User: The target is an aspartyl protease from Bacteroidales, possibly a single domain of it.

Target sequence: MKKYKILALISVLLLLSSCQSKKSEYDPYAIPNTPAKPKVSKSSFEISFKKTEGNLKTVHIKLNGTNGYDAIFDTGCSGMLISSLELIDLLKSKTLTQDDYLGETVSSIADGTVIKNDVYNIREITITDKNGQSHTLRDIKATVVDNPGAEILIGSSVIDNLAKKSYTVDLEKKVIRFQ

Starting minibinder: NKKKELKRFKKKLKKVLKKYKKKFEKGVNEDLINDFADDLYDAVDDKEMQAFAYRFIKYIRDKKEEGKLKNYEDFEEQMDEWLEEKLEELEEEE

This is the structural model for those sequences.
């Protein structure tokens, strides 16, 4: 009898489905016709992405100053996911310890099975832009998925901390432009 | 296969545990469990054994919170129970 890993798929889908599609933001109260003075634009930066076989976008990140990882850029997800393998890498490098443990999340899948996932504080997430400049986020909560094949997923809480106003996905240049 | 990897993990796990025999005989506290976990993670070098190590340490922390780890003998008993359960799970998958 063939076995289907439906429960593993449902667990990943439930974690991912806790994410919502991000709405475009605009400021309806902005004064669009401000005359004469040029606005000093904020610094912006571009991060390159690659497409996976499933047309997801991946960006290269560093966790706690360690070796780099490819992570899925997912605006439909609210949080960050890592696998147990990334957690063990960070523990072995001593850049993460049990002091960073924040507890467990609890969820259930369609058959009522309860799933518990560890949550750790990631001290630093670093992304290098196209100009070689580093952008660092601190103290990001990451949920650990107990599947060594799971990919790193960065969602809206990470992405919104990189963008002050907006971000634009440029499909032709294959960059994400943060402003 | 996974059964062979579990047997390899068991060997590494028991080797690490032997280093803690005296320390655990006087009590099993969170600092000692953290030291044990660090040594175990350093001892495992492939993805399957790393996954076993993560799951085992999570199990051990749960047993500590339940008050079931007071000394070395308790730790060894819980380790043996976990290993038996995992072996049975792998046999059912075949």
């Amino acid at each position: 009898m063939k076995k289907y890993k439906i429960l593993a798929l449902i667990s990943v889908l439930l974690l991912l489905s806790s994410c919502q599609s991000k709405k475009s933001e605009y400021d309806p109260y902005a004064i669009p016709n401000t005359p004469a003075k040029p606005k000093v634009s904020k610094s912006s930066f571009e991060i390159s992405f690659k497409k996976t076989e499933g047309n997801l976008k991946t960006v290269h990140i560093k966790l706690n100053g360690t070796n780099g990882y490819d992570a899925i850029f997912d605006t439909g997800c609210s949080g960050m996911l890592i696998s147990s393998l990334e957690l063990i890498d960070l523990l072995k490098s001593k850049t993460l310890t049990q002091d960073d443990y924040l507890g467990e999340t609890v969820s259930s899948i369609a058959d009522g099975t309860v799933i518990k996932n560890d949550v750790y504080n990631i001290r630093e997430i670093t992304i290098t832009d196209k100009n070689g400049q580093s952008h660092t986020l601190r103290d990001i909560k990451a949920t650990v998925v107990d599947n060594p094949g799971a990919e790193i997923l960065i969602g809206s809480s990470v992405i919104d901390n990189l963008a002050k106003k907006s971000y634009t996905v440029d499909l032709e240049k294959k960059v994400i432009r943060f402003q | 296969n996974k059964k062979k990897e579990l047997k390899r993990f068991k060997k590494k796990l028991k080797k690490v545990l032997k280093k803690y025999k005296k320390k655990f005989e006087k009590g099993v506290n969170e600092d000692l469990i953290n030291d044990f976990a660090d040594d175990l993670y350093d001892a495992v070098d492939d993805k399957e054994m790393q996954a076993f190590a993560y799951r085992f340490i999570k199990y051990i922390r749960d047993k500590k919170e339940e008050g079931k780890l007071k000394n070395y003998e308790d730790f060894e008993e819980q380790m043996d129970e976990w290993l038996e359960e995992k072996l049975e799970e792998l046999e059912e998958e075949e």

Nothing here is measured in a lab: every structure and every outcome is a computer prediction.

What does E30D+K58R do to the binder?

Advisor: It ranks higher than the start and becomes the current lead. In binder helix 3, R58 keeps lysine's salt bridges to target E104 and D118 and adds a hydrogen bond to the K116 backbone. Binder R55 also bonds to the target's D146 backbone. Position 30 in helix 2 makes no steady contact either way, so arginine's broader bonding group is the likelier cause, though the swaps are not separated.

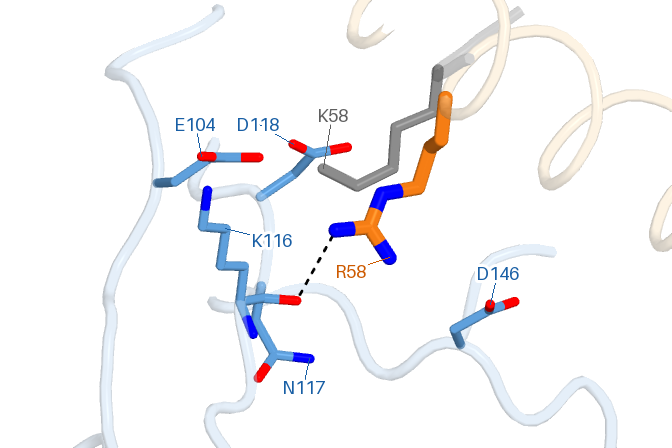
K58R near target E104, K116, D118 and D146, with the old side chain gray, the new one orange and target residues blue. Throughout, dashed lines are the polar contacts of just the one model drawn; the text follows the consensus of the predictions, so the two can differ.

User: What about K47Y+Y54S?

Advisor: A large predicted loss. Both sit in helix 3. Y54 lies against target S84, L87, V144 and D146 and hydrogen-bonds to D118, whereas serine only grazes L87, I88 and L91. The binder docks differently, with residue 47 leaving target L85 for D146, N147 and P148. Losing the large ring plausibly removes an anchor, but Y47 may contribute.

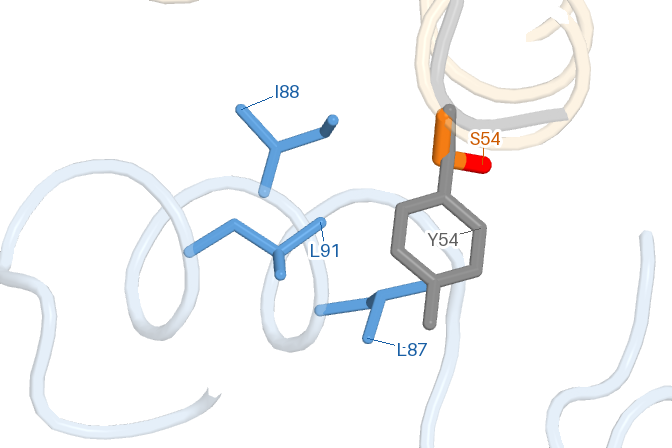
Y54S near target L87, I88 and L91, with the old binder laid onto the new pose.

User: And D45Y, in the loop before helix 3?

Advisor: This mutant ranks lower. Aspartate and tyrosine both merely brush target K92, so the ring finds little to cover, and binder R55 stops resting against target D146. Removing a negative charge near a lysine might matter, but the cause is unclear.

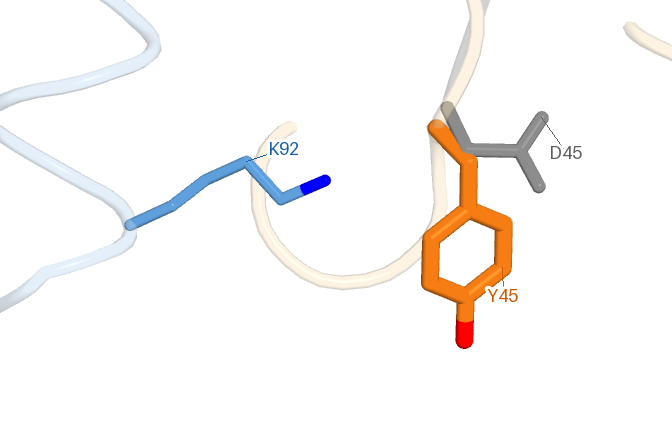
D45Y beside target K92.

User: How does Y41F fare?

Advisor: Predicted affinity decreases. Either ring on helix 2 sits against I88 and L91, a hydrophobic patch on a target helix. Only the hydroxyl is removed, and the contacts do not explain the loss.

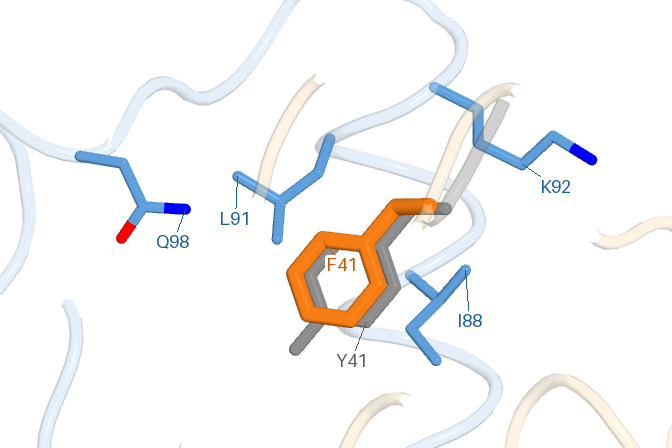
Y41F with target I88, L91, K92 and Q98.

User: What happens with Y41F+R58Y?

Advisor: It ranks far lower, and no reliable binding arrangement emerges, so the new contacts are unknown. Tyrosine cannot reproduce R58's salt bridges to target E104 and D118. Since Y41F alone costs less, losing that positive charge probably adds to the damage.

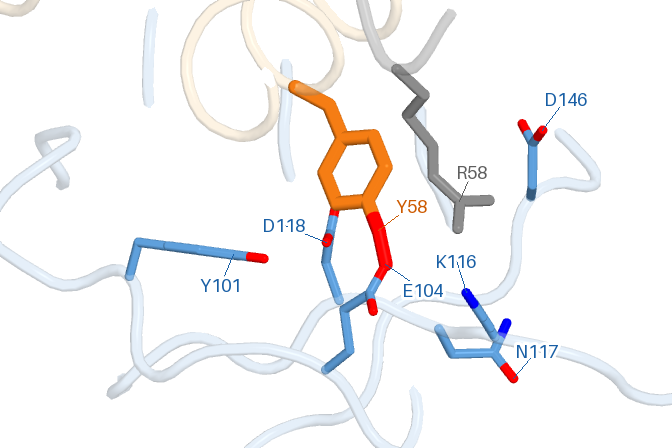
R58Y with target Y101, E104, K116 and D118.

User: What does D38N do in helix 2?

Advisor: The ranking is essentially unchanged. Aspartate hardly reaches target Q98, while asparagine hydrogen-bonds to it. Such a bond may gain little because both partners could bond to water instead.

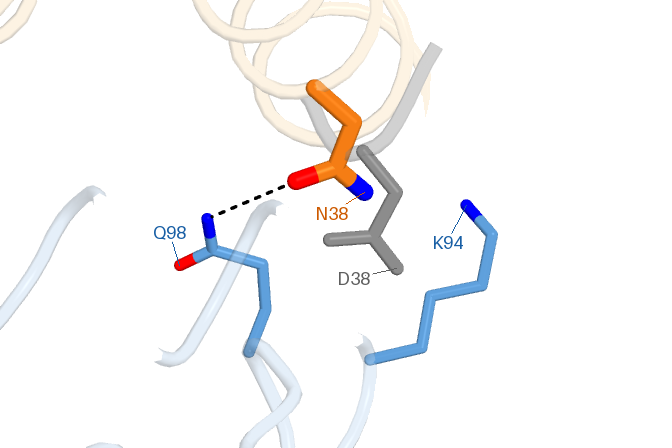
D38N near target K94 and Q98.

User: And D38M?

Advisor: Predicted affinity increases, making this mutant the current lead. In place of a faint touch on target Q98, methionine lays its flexible, nonpolar chain against L91. Covering that leucine seems to outweigh losing the salt bridge from binder D42 to target K94 and the backbone hydrogen bond from binder V44 to target K92.

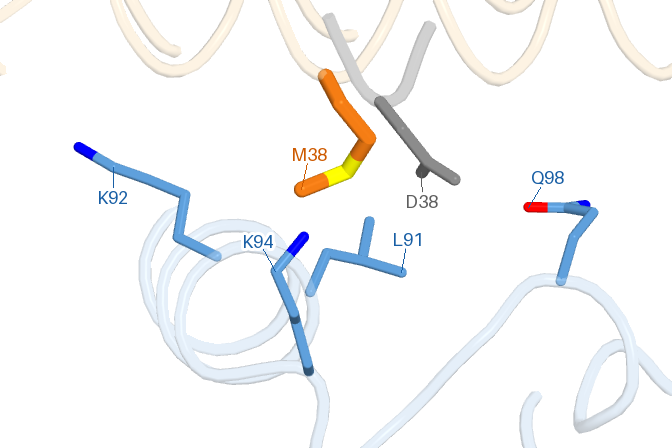
D38M with target L91, K92, K94 and Q98.

User: How does E48L+Y54F compare?

Advisor: It brings a large predicted loss. Position 48 in helix 3 has no lasting contact before or after. F54 keeps tyrosine's packing but cannot hydrogen-bond to target D118. Binder R61 also loses its bond to target Q98, while binder Y41 gains a backbone bond to target K92. The missing hydroxyl is the likely culprit, although E48L is not ruled out.

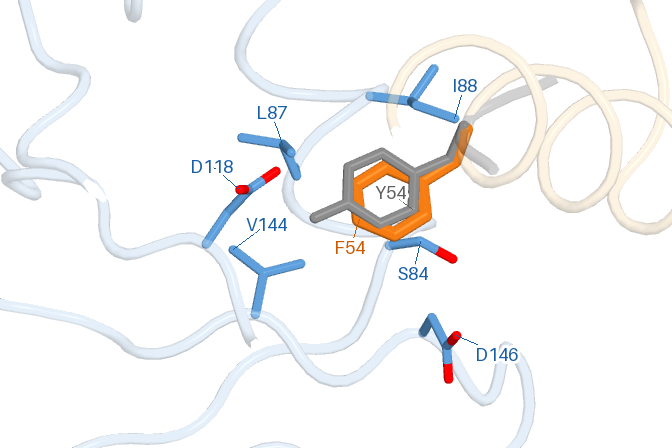
Y54F among target S84, L87, D118, V144 and D146.

User: What about E92A in helix 4?

Advisor: It ranks level with the current lead. Neither side chain engages the target. The backbone bond between binder Y41 and target K92 appears here too, without evident benefit.

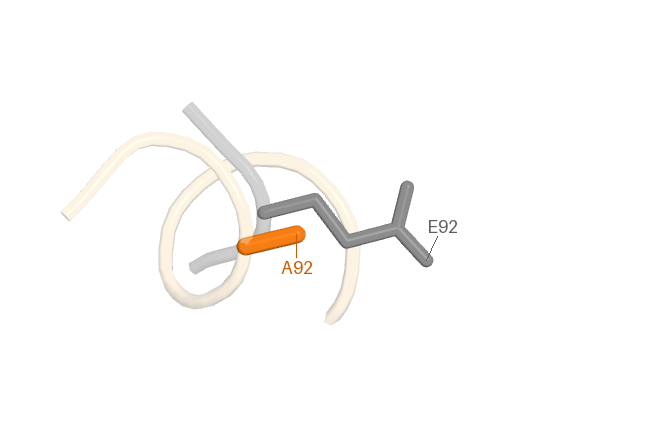
E92A, with no target residue close enough to draw.

User: And A51E+R58K?

Advisor: The pair ranks lower. In helix 3, E51 keeps alanine's contact with target P148 and adds a hydrogen bond to S84. K58 retains the salt bridges but gives up the K116 backbone bond and the packing against D118. Binder Y54 loses contact with target D146 and binder R61 with target Q98, while Y41's backbone bond appears again. This fits a preference for arginine at 58, though E51 could share the blame.

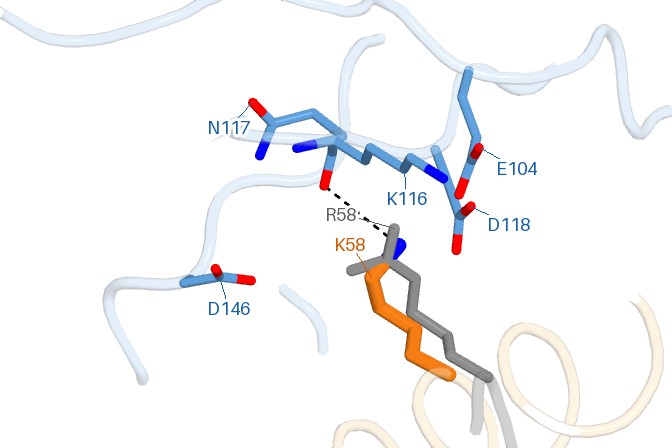
R58K with target E104, K116, D118 and D146.

User: What does R8E do?

Advisor: Predicted affinity holds steady. This helix 1 position has no stable target contact with either residue, which probably explains why reversing its charge matters so little.

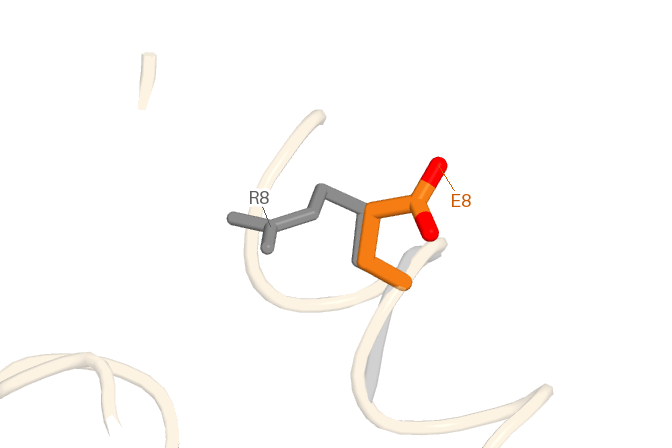
R8E, with the old binder laid onto the new pose and no target residue near enough to draw.

User: How does N34W+D42N fare?

Advisor: A predicted gain, and this mutant becomes the current lead. Both swaps are in helix 2. N34 rests only on target Q98, whereas tryptophan's broad ring spreads over L91, T97, Q98 and Y120. Residue 42 still just skims target K92.

Binder D31 gains a hydrogen bond to target Q98, and binder Y41 and V44 make backbone bonds to target K92. The R55 salt bridge to target D146 and the R61 bond to target Q98 disappear. The extra surface under W34 probably drives the gain, though D42N accompanies it.

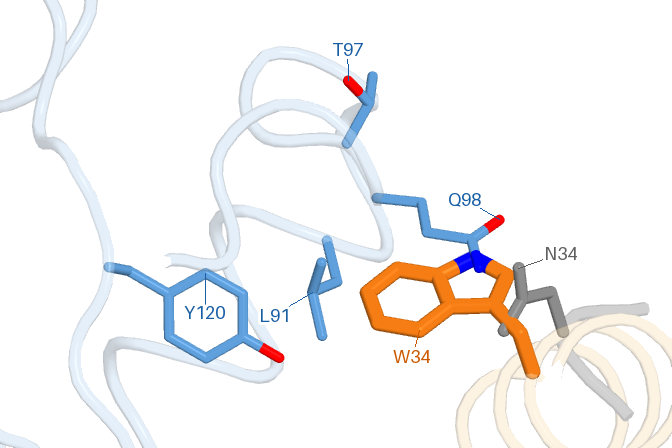
N34W with target L91, T97, Q98 and Y120.

User: What about K47W?

Advisor: It ranks about the same. Tryptophan keeps lysine's contact with target L85 and extends to P148, and binder R55 regains its salt bridge to target D146. These additions bring no clear predicted benefit, so K47 stays.

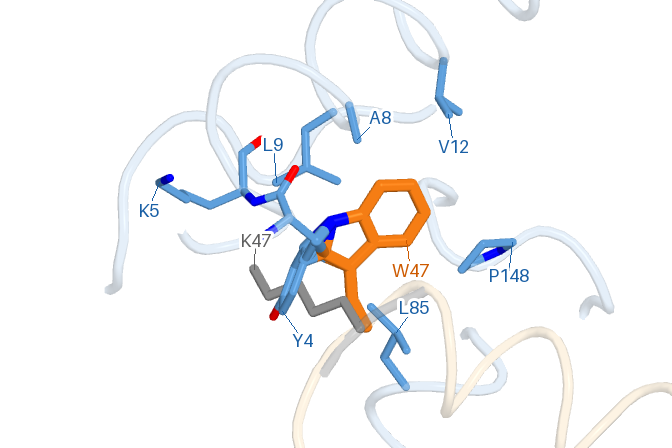
K47W with target L85, P148 and N-terminal residues including Y4 and L9, the old binder laid onto the new pose.

User: And Y54R+R58E?

Advisor: Predicted affinity decreases sharply. R54 forms a salt bridge with target D118 and still touches S84 and L87, but loses V144 and D146. E58 trades arginine's salt bridges and backbone bond for a negative charge close to target D118 and D146. Repulsion and reduced packing probably both hurt.

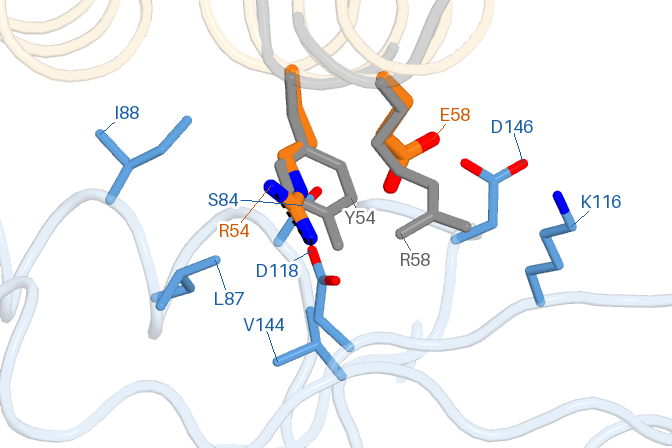
Y54R+R58E with target S84, L87, K116, D118, V144 and D146.

User: How does A51I compare?

Advisor: There is no clear change in rank. Isoleucine meets target P148 just as alanine does. Binder R58 loses its salt bridges to target E104 and D118 in this model, a caution against reading too much into individual contacts.

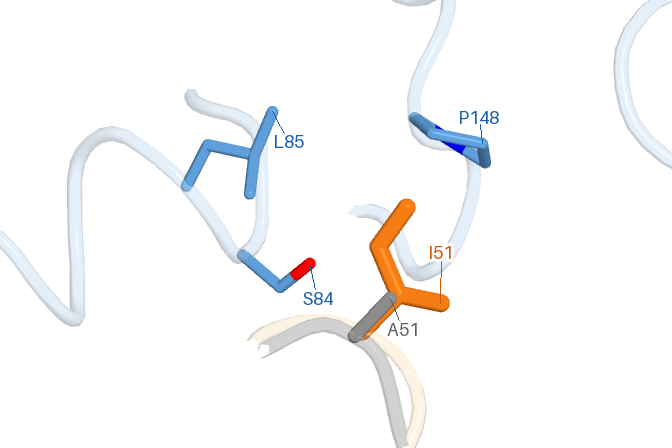
A51I near target S84, L85 and P148.

User: What happens with Y41F+Q50M?

Advisor: It comes out even with the current lead. F41 keeps the packing on target I88 and L91 and the backbone bond to K92. In helix 3, M50 adds target L85 to glutamine's contact with I88. That might offset the earlier cost of Y41F, or the cost may have faded in this newer design.

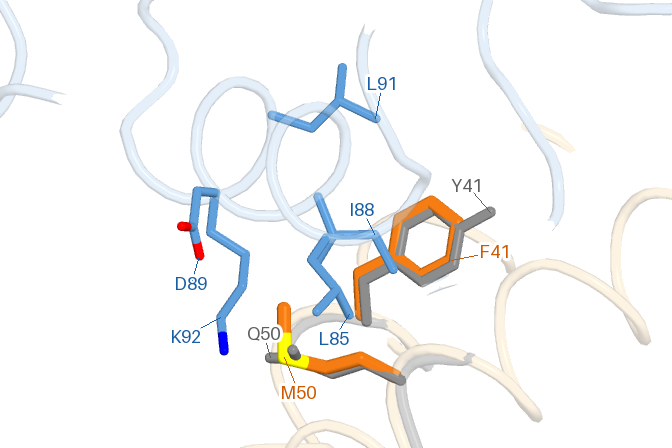
Y41F+Q50M with target L85, I88, L91 and K92.

User: And A51G?

Advisor: Predicted affinity barely moves. Without alanine's methyl group, residue 51 only grazes target S84 and P148, while binder K47 picks up target P148 and binder Q50 picks up target L85. These neighbors may compensate.

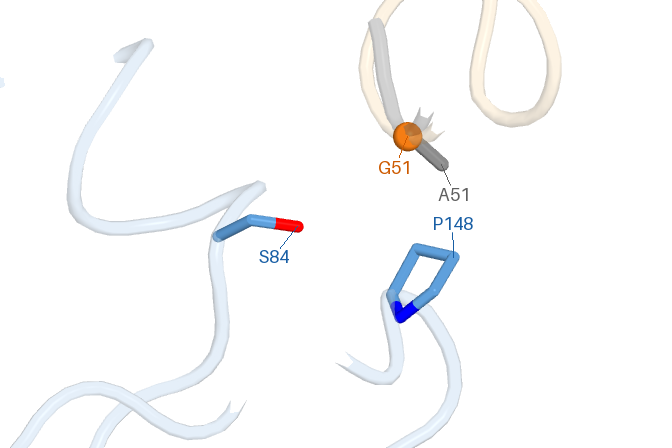
A51G beside target S84 and P148.

User: What does D31P+N42F do?

Advisor: The ranking stays about where it is. In helix 2, proline gives up D31's hydrogen bond to target Q98, while F42 turns a slight touch on target K92 into packing against K92 and K94. The effects may cancel, or both may be small.

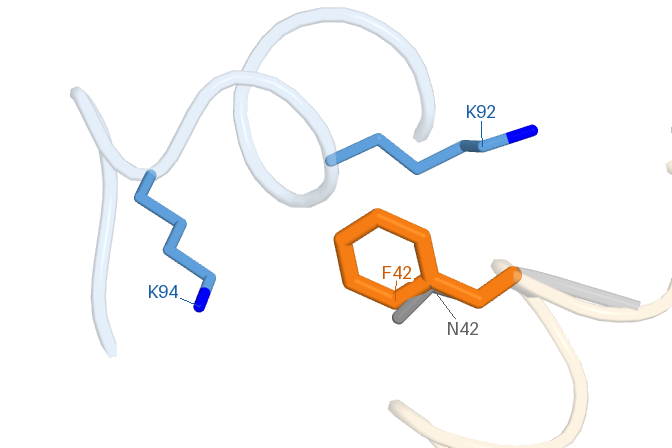
N42F beside target K92 and K94.

User: Which design is best overall, and what does this target want?

Advisor: The best carries E30D+N34W+D38M+D42N+K58R. It ranks far higher than the start and has a confidently predicted interface.

Final binder: NKKKELKRFKKKLKKVLKKYKKKFEKGVNDDLIWDFAMDLYNAVDDKEMQAFAYRFIRYIRDKKEEGKLKNYEDFEEQMDEWLEEKLEELEEEE

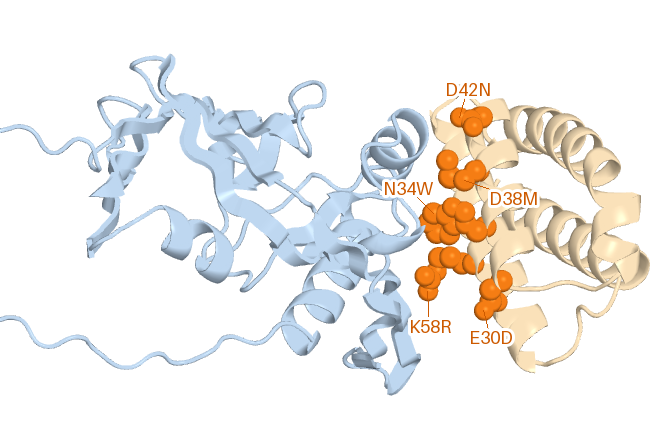
The final complex, with the target pale blue, the binder pale orange and side chains that differ from the start as orange spheres.

The predictions favor nonpolar cover from binder helix 2 around target L91: a broad aromatic at 34, methionine rather than a small polar residue at 38, and tyrosine at 41, which also covers target I88.

On helix 3, they favor tyrosine at 54, whose ring meets target L87 and V144 while its hydroxyl bonds to D118. At 58 they favor arginine, pairing with target E104 and D118 and reaching the K116 backbone. Binder R61 joins the same acidic patch in the final model.

Binder positions 8 and 92 tolerate the swaps tried, and extra bulk at 47 or 51 alone brings no predicted gain. The predictions argue against tyrosine at 45, replacing Y54, and an aromatic or acidic residue at 58, though the evidence at 54 and 58 comes entirely from paired swaps.